Nanobody mutations at the interface with a DUF3006 protein

A phenylalanine on one of its helices is the most distinctive residue of the site on the target, a DUF3006 domain-containing protein from Atopobiaceae. The starting nanobody surrounds this ring with side chains from its framework and CDR3. All structures and binding effects described here are computed predictions, not laboratory measurements.

Target sequence: MTAIVDRIEDNNIAVLEINGGEKFLDVPLSELPEGTSQGDVLTHTASGWQRDAAATNKRSLEILSLFNKLFKRD

Starting nanobody: QVQLQESGGGLVQPGGSLRLSCAASGFTFSHYFMYWVRQAPEKGLEWVSTINGGGSETYYKDSVKGRFTVSRDNAKNTLYLQMNSLKPEDAAQYYCARESGGGEDGRRGVYRGQGTQVTVSS

The two are predicted to dock like this:
Amino acid sequence: MTAIVDRIEDNNIAVLEINGGEKFLDVPLSELPEGTSQGDVLTHTASGWQRDAAATNKRSLEILSLFNKLFKRD
Amino acid sequence: QVQLQESGGGLVQPGGSLRLSCAASGFTFSHYFMYWVRQAPEKGLEWVSTINGGGSETYYKDSVKGRFTVSRDNAKNTLYLQMNSLKPEDAAQYYCARESGGGEDGRRGVYRGQGTQVTVSS
Repeated sequence: MTAIVDRIEDNNIAVLEINGGEKFLDVPLSELPEGTSQGDVLTHTASGWQRDAAATNKRSLEILSLFNKLFKRD
Repeated sequence: QVQLQESGGGLVQPGGSLRLSCAASGFTFSHYFMYWVRQAPEKGLEWVSTINGGGSETYYKDSVKGRFTVSRDNAKNTLYLQMNSLKPEDAAQYYCARESGGGEDGRRGVYRGQGTQVTVSS
């Protein structure tokens, strides 16, 4: 199961987005890999939630598309 | 109110070094991926580097690997980019950025600073 960290709340609960936002799951930050941040892509494995570094990096490149919208005219 | 301020740009010769800084305020800095993005008149926008909230994972554009190092000091709310072996093609306005998705309005966007200029002249 794959999730995106949508946000981390003040009570250190991470809100995980499943299936493009069809479902959200609340997970204590303590149950996630150390250093988990908003925008991390996570995979649930037999040993718990693990960071998917390749998917996270691919998602992080989308920042350029978001940045480009600030300069583009429709 | 999220604020990002870049500094440390300047004029250097090819092969020179610069260290860029980005001061962050208005959010829990350690919870967010931070990005370096650059813009040059001839090339447009380019992604340069990404660092996770804890600083343990870093990612680089292929052409800067081995020359640039991204880091952060979460106690000082500051993001850094150490740029070594600078080339003319590295000349650009450099921005630090944070994704504005999640929590605020549910839509993905970006916060960025004003940028800092890096000029490389032979």

Numbering is sequential along each chain and follows no antibody scheme. Mutations are always in the binder, and target residues are labelled as such. The phenylalanine is target F67, on the same helical stretch as target R59, S60, E62, I63 and L66. At the start, CDR1 also lies against the target loop at S37 and Q38, and CDR2 reaches target R51 on a strand.

1. R108N, in CDR3, leaves predicted binding about the same. The arginine forms a salt bridge with target E62 and rests on target L66, but lies near the like charge of target R59. Asparagine only grazes target L66 and K69, while binder R107 gains salt bridges to target D6 and E17, which may compensate. The starting design remains the running best.

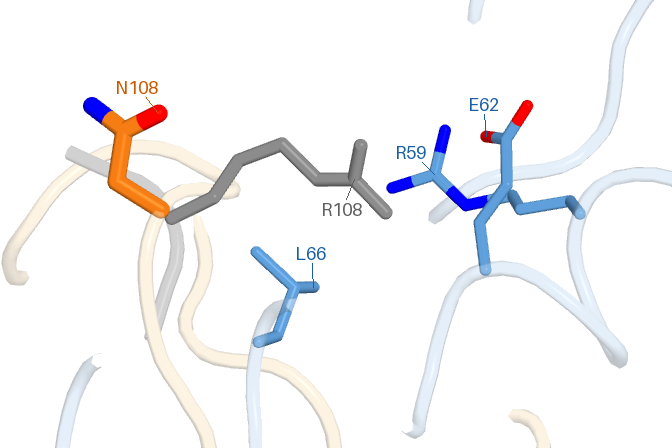
R108N, with the old side chain in gray, the new one in orange, and target R59, E62 and L66 in blue. Only one of the repeated predictions is pictured each time, with dashes for its possible hydrogen bonds; a bond that most other predictions lack is treated as absent in the text.

2. Y35V, in CDR1, comes out level with the running best in the prediction and is not kept. Tyrosine lies against target S60 and I63, whereas the smaller valine reaches only I63. A new hydrogen bond from the backbone of binder G103 to target D6 may offset the lost contact.

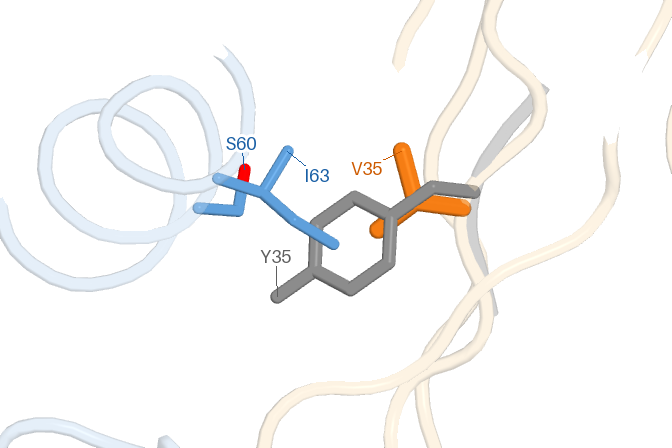
Y35V with target S60 and I63.

3. F33I/Y35G/R108G is disfavored by the calculation. In the running best, F33 touches target S37, D40 and T56, while Y35 and R108 meet the helix. The mutant cannot be placed reliably on the target, so its contacts are unknown. Shrinking three large side chains plausibly removes too much surface, but no single mutation can be blamed.

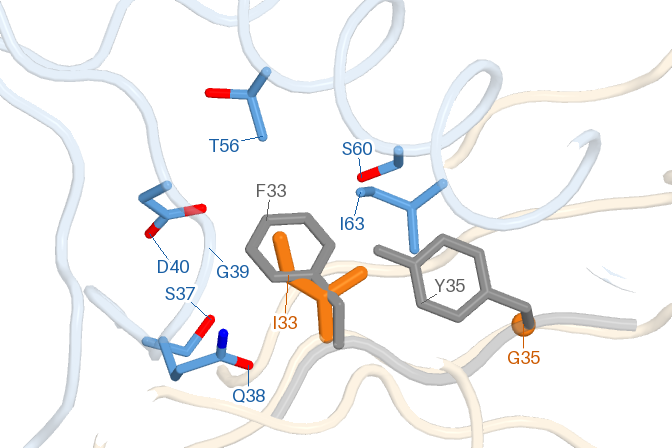
F33I and Y35G with target S37, Q38, G39, D40, T56, S60 and I63.

4. Y32N, in CDR1, makes no clear difference to predicted binding. Asparagine sits against target Q38 as tyrosine does, and binder E99 adds a backbone hydrogen bond to the same residue. The ring appears dispensable in this setting, and the running best is unchanged.

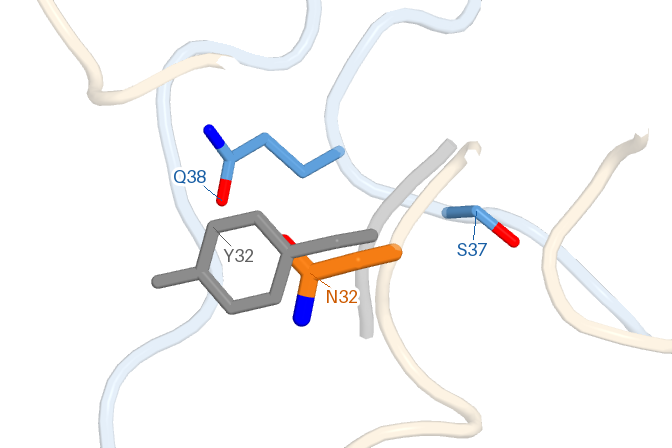
Y32N with target S37 and Q38.

5. H31Y/F33D/G101P is predicted to boost binding greatly and becomes the running best. In CDR1, Y31 keeps the histidine's contact with target I8 and its backbone pairing with target Q38, and adds a hydrogen bond to target N12. Where F33 merely rests on the surface, D33 hydrogen bonds to target S37 and the backbone of target D40, despite the nearby like charge. It also fits against target Q38 and G39 and pairs backbones with Q38.

In CDR3, P101 meets target R7, replacing a glycine that hardly reaches the target. Elsewhere, binder V37 gains contact with target I63, and binder W47 and T50 with target S60. A better polar match to the loop and a stiffer CDR3 may both contribute, but this mutant does not separate them.

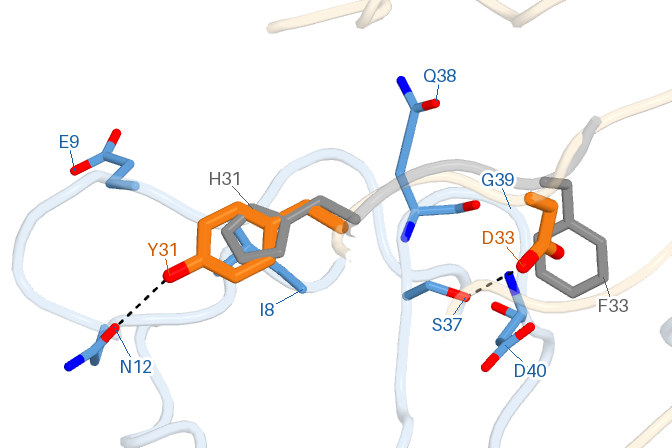
F33D and H31Y with target I8, E9, N12, S37, Q38, G39 and D40.

6. E99L, in CDR3, is expected to reduce affinity and is dropped. Leucine retains the backbone hydrogen bond to target Q38 and touches target I63 in place of L66, but cannot form the salt bridge with target R59. Binder R108 also leaves target E62 for target D6 and E17. The new hydrophobic contact seems a poor exchange for the original charge pairing.

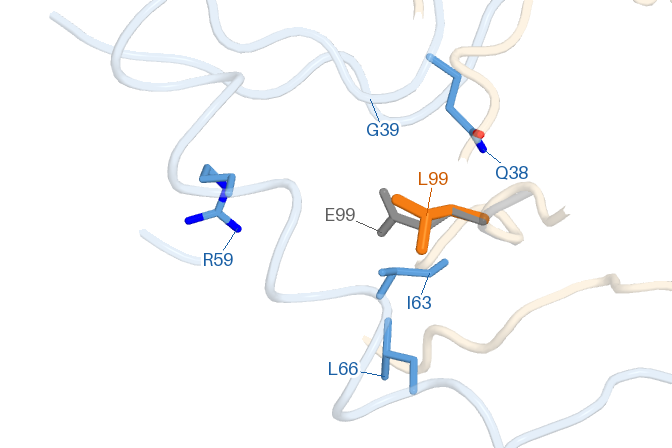
E99L with target Q38, G39, R59, I63 and L66.

7. Y35L comes out far behind the running best in the prediction. Leucine still touches target S60 and I63, so its own contacts do not explain the drop. Nearby, binder V37 loses target I63, and binder D33 and E99 shift their contacts with target Q38. Since valine is tolerated in the starting design, the cost may depend on side-chain shape or on the surrounding mutations.

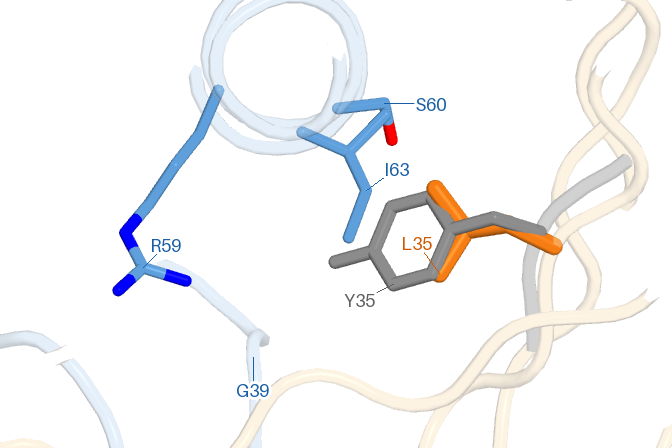
Y35L with target G39, R59, S60 and I63.

8. T50N/G103D/R107T is strongly disfavored by the calculation. In the running best, T50 in CDR2 hydrogen bonds to target S60, the backbone of G103 in CDR3 bonds to target D6, and R107 only brushes target F71. The mutant has no dependable predicted arrangement. An aspartate near target D6 could be repelled, but the responsible mutation cannot be identified.

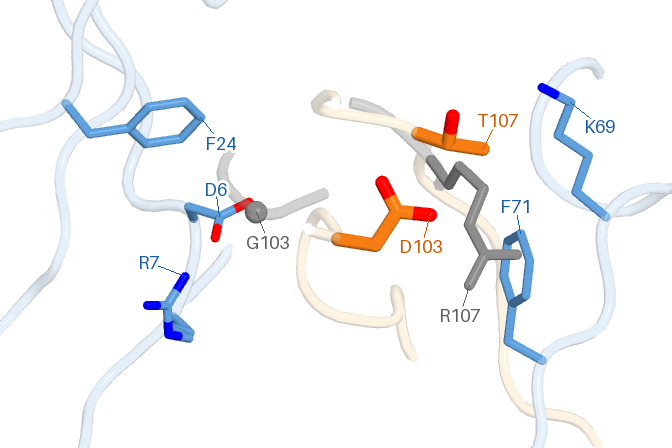
G103D and R107T with target D6, R7, F24, K69 and F71.

9. D33R is predicted to impair binding, so aspartate stays. Arginine forms a salt bridge with target D40 and a hydrogen bond to target S60, but gives up the bonds to target S37 and to the backbones of target Q38 and D40. Binder N52 also loses its bond to target G35. Close hydrogen bonding to the loop appears to matter more than complementary charge.

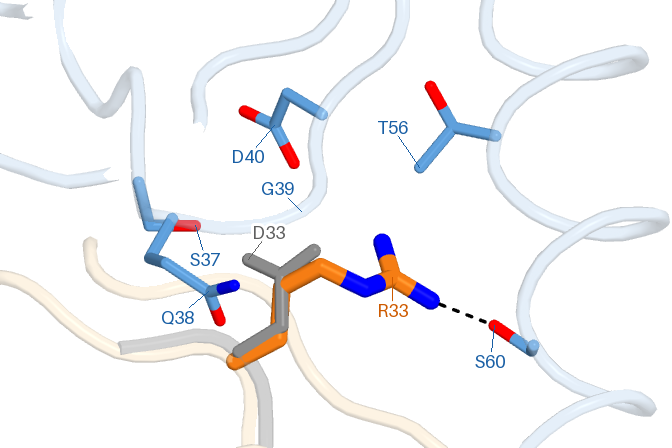
D33R with target S37, Q38, G39, D40, T56 and S60.

10. G109S, in CDR3, comes out ahead in the prediction and joins the running best. Glycine skims target L66 and K69, and serine only skims L66, so direct contact does not explain the gain. The effect may be indirect: binder G54 pairs backbones with target G35 and binder A97 meets target F67, although binder V37 loses target I63 and the contacts around target Q38 rearrange.

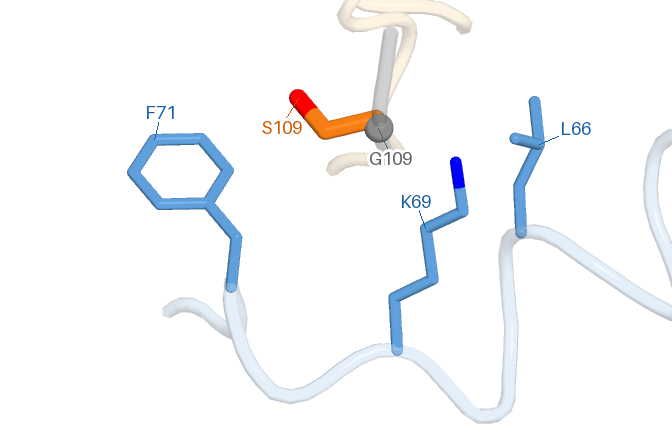
G109S with target L66, K69 and F71.

11. R108W is predicted to diminish binding and is set aside. Tryptophan spreads over target I4, D6, Q38 and L66 but forfeits the salt bridge with target E62. Binder E99 also loses its hold on target Q38, and binder E104 its salt bridge with target R7. Because asparagine is tolerated here in mutant 1, disturbance by the bulky ring is a likelier cause than lost charge alone.

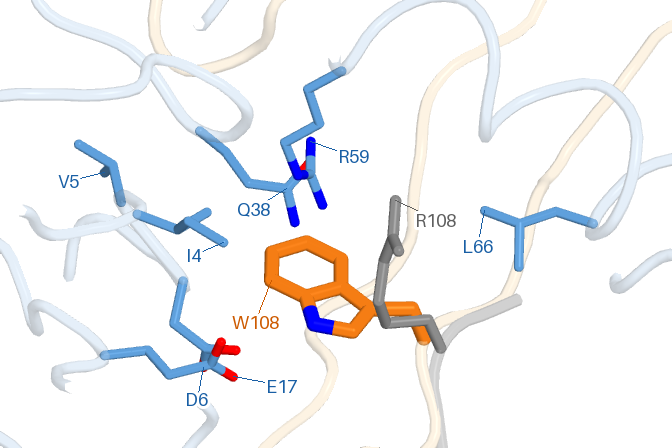
R108W with target I4, V5, D6, E17, Q38, R59 and L66.

12. D33Y is expected to reduce affinity sharply. Tyrosine lies on target S37, D40 and T56, like the original phenylalanine, and hydrogen bonds to D40. The aspartate's bonds to the loop disappear, as do those from binder N52 and G54 to target G35. This suggests that a ring here also unsettles CDR2. The running best keeps D33.

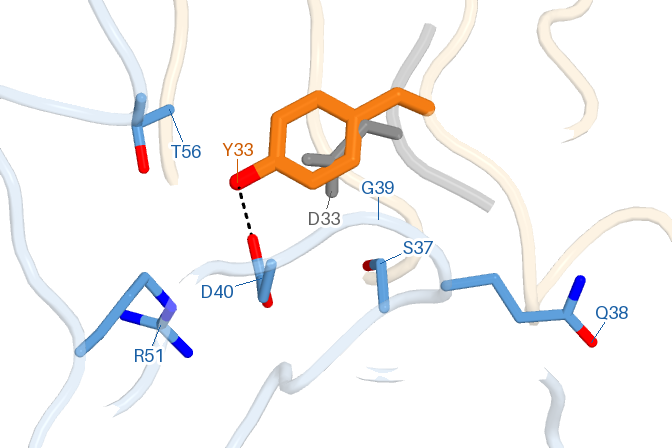
D33Y with target S37, Q38, G39, D40, R51 and T56.

13. E57D, in CDR2, is favored by the calculation and is carried forward. Aspartate, shorter by one methylene, keeps the salt bridge with target R51 without lying against it. Binder V37 and W47 gain contact with target I63, and binder D33 with target Q38. The shorter link may let the nanobody settle more closely on the helix.

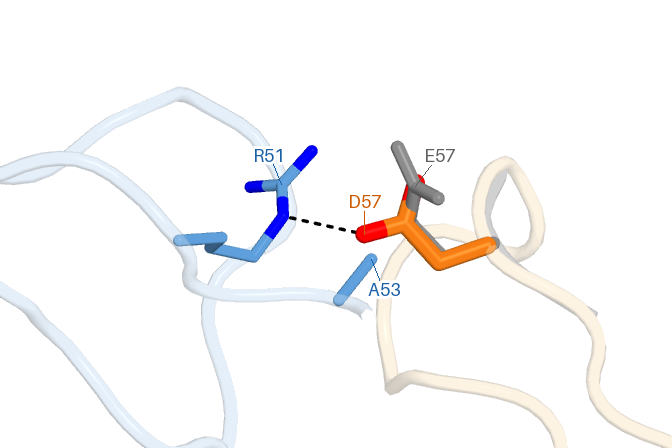
E57D with target R51 and A53.

14. Y31R/G53S/G102A comes out far behind in the prediction and is discarded. R31 keeps the tyrosine's contacts, adding a hydrogen bond to the backbone of target E9 and a salt bridge with target D10. S53 gains a bond to the backbone of target G35, and the A102 backbone gains one to target D6. However, binder N52 and G54 lose their bonds to target G35, and binder S56 its bond to target R51. Disruption of CDR2 may outweigh the additions, though no mutation is tested alone.

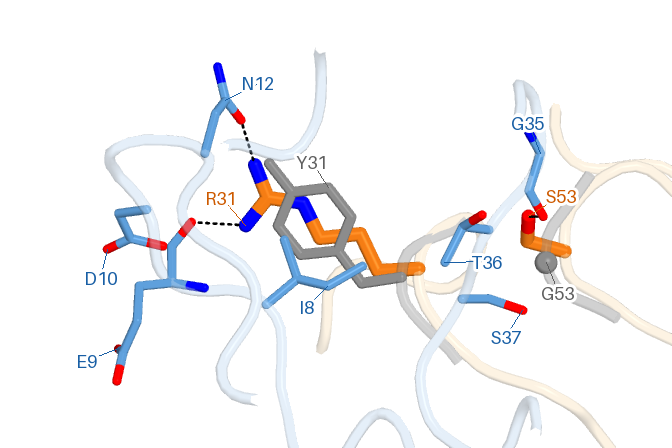
Y31R and G53S with target I8, E9, D10, N12, G35, T36 and S37.

15. Y32N, made this time in the current running best, is predicted to impair binding and is not kept. Either side chain touches target Q38. However, binder E99 trades its side-chain contacts with that residue for a backbone bond, and binder P101 loses target D6, while binder R108 gains salt bridges to target D6 and E17. The contrast with mutant 4 suggests that the ring supports the present arrangement of CDR3.

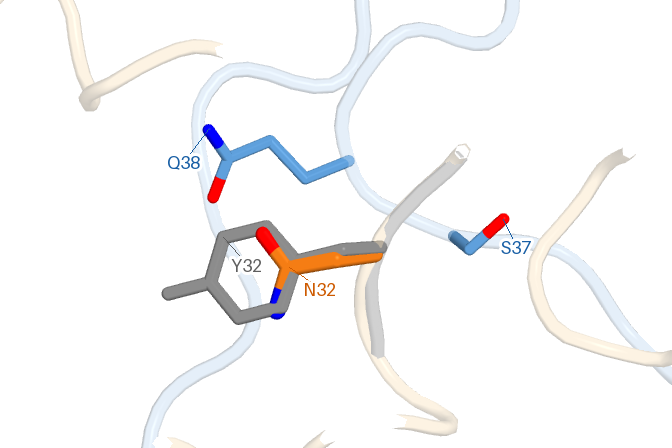
Y32N with target S37 and Q38.

16. P101Y is disfavored by the calculation, and proline stays. Both residues rest on target D6 and R7, but in the mutant binder E99 loses its hydrogen bond and packing with target Q38. Proline restricts the backbone, so its value may lie in shaping CDR3.

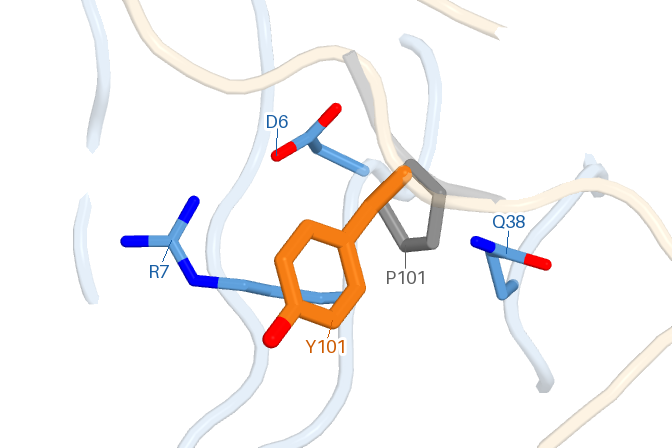
P101Y with target D6, R7 and Q38.

17. Y31H/D57E/P101G, which restores three starting residues, is predicted to diminish binding greatly. Histidine lacks the hydrogen bond to target N12, glutamate now scarcely reaches target R51, and glycine gives up the packing on target D6 and R7. The result supports the running best's three residues as a group, though only position 57 has a matching single comparison, in mutant 13.

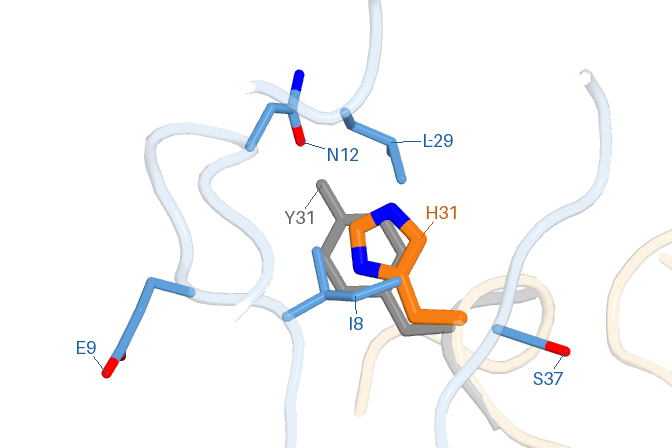
Y31H with target I8, E9, N12, L29 and S37.

18. D33Q comes out behind the running best in the prediction. Glutamine keeps the backbone pairing with target Q38, removes the like charge, and hydrogen bonds to target D40 and the backbone of target G39. It loses the bonds to target S37 and the backbone of target D40, which the shorter aspartate seems better placed to make.

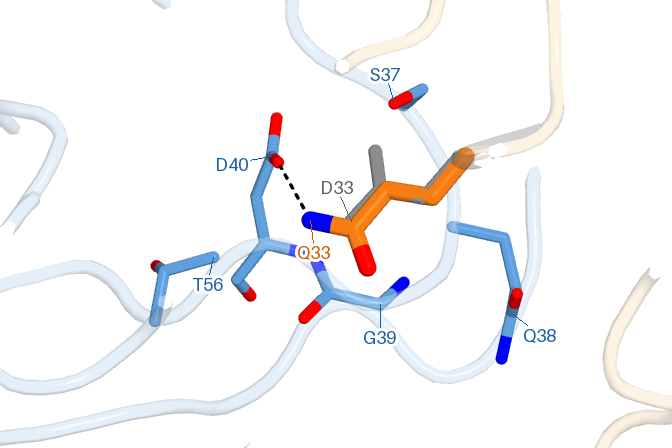
D33Q with target S37, Q38, G39, D40 and T56.

The best design overall is mutant 13, which carries H31Y/F33D/E57D/G101P/G109S. It comes out far ahead of the starting nanobody in the prediction, and its interface is modelled with confidence.

Final nanobody: QVQLQESGGGLVQPGGSLRLSCAASGFTFSYYDMYWVRQAPEKGLEWVSTINGGGSDTYYKDSVKGRFTVSRDNAKNTLYLQMNSLKPEDAAQYYCARESPGGEDGRRSVYRGQGTQVTVSS

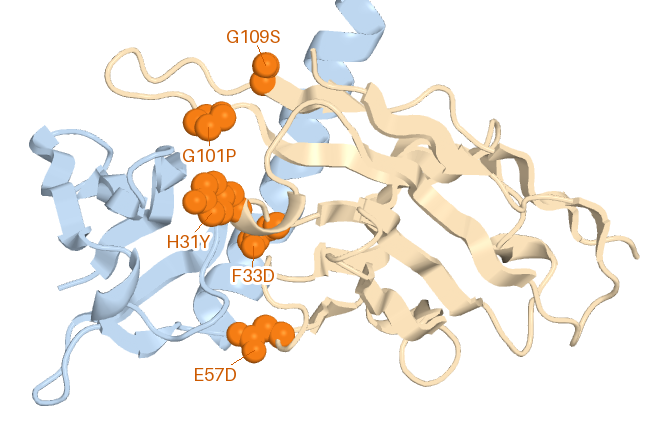
The whole final complex, with the target in pale blue, the binder in pale orange and the side chains that differ from the start as orange spheres.

Against this target, the predictions favor hydrophobic cover for the helix and closely fitted hydrogen bonds for the loop. Binder V37, L45, Y95, A97, V110 and R112 surround target F67, although no mutant tests them. Binder Y35 and W47 cover target S60 and I63. At the loop, the clearest preference is for aspartate at binder position 33, where it bonds to target S37 and the neighboring backbone and is favored over arginine, glutamine and especially tyrosine.

Around this core, the calculation favors a short acid at binder position 57 facing target R51, glutamate at 99 facing target R59, proline at 101, serine at 109 and tyrosine at 32. The last three probably act through the shape of the binder's loops. Tyrosine at binder position 31 reaches target I8 and N12, but is supported only in combination with other mutations.

The predictions argue against longer side chains at binder position 33, leucine at 35 or 99, tyrosine at 101 and tryptophan at 108. Several disfavored mutants also lose the hydrogen bonds from CDR2 to target G35, so any added salt bridge or aromatic contact should be weighed against what it displaces elsewhere.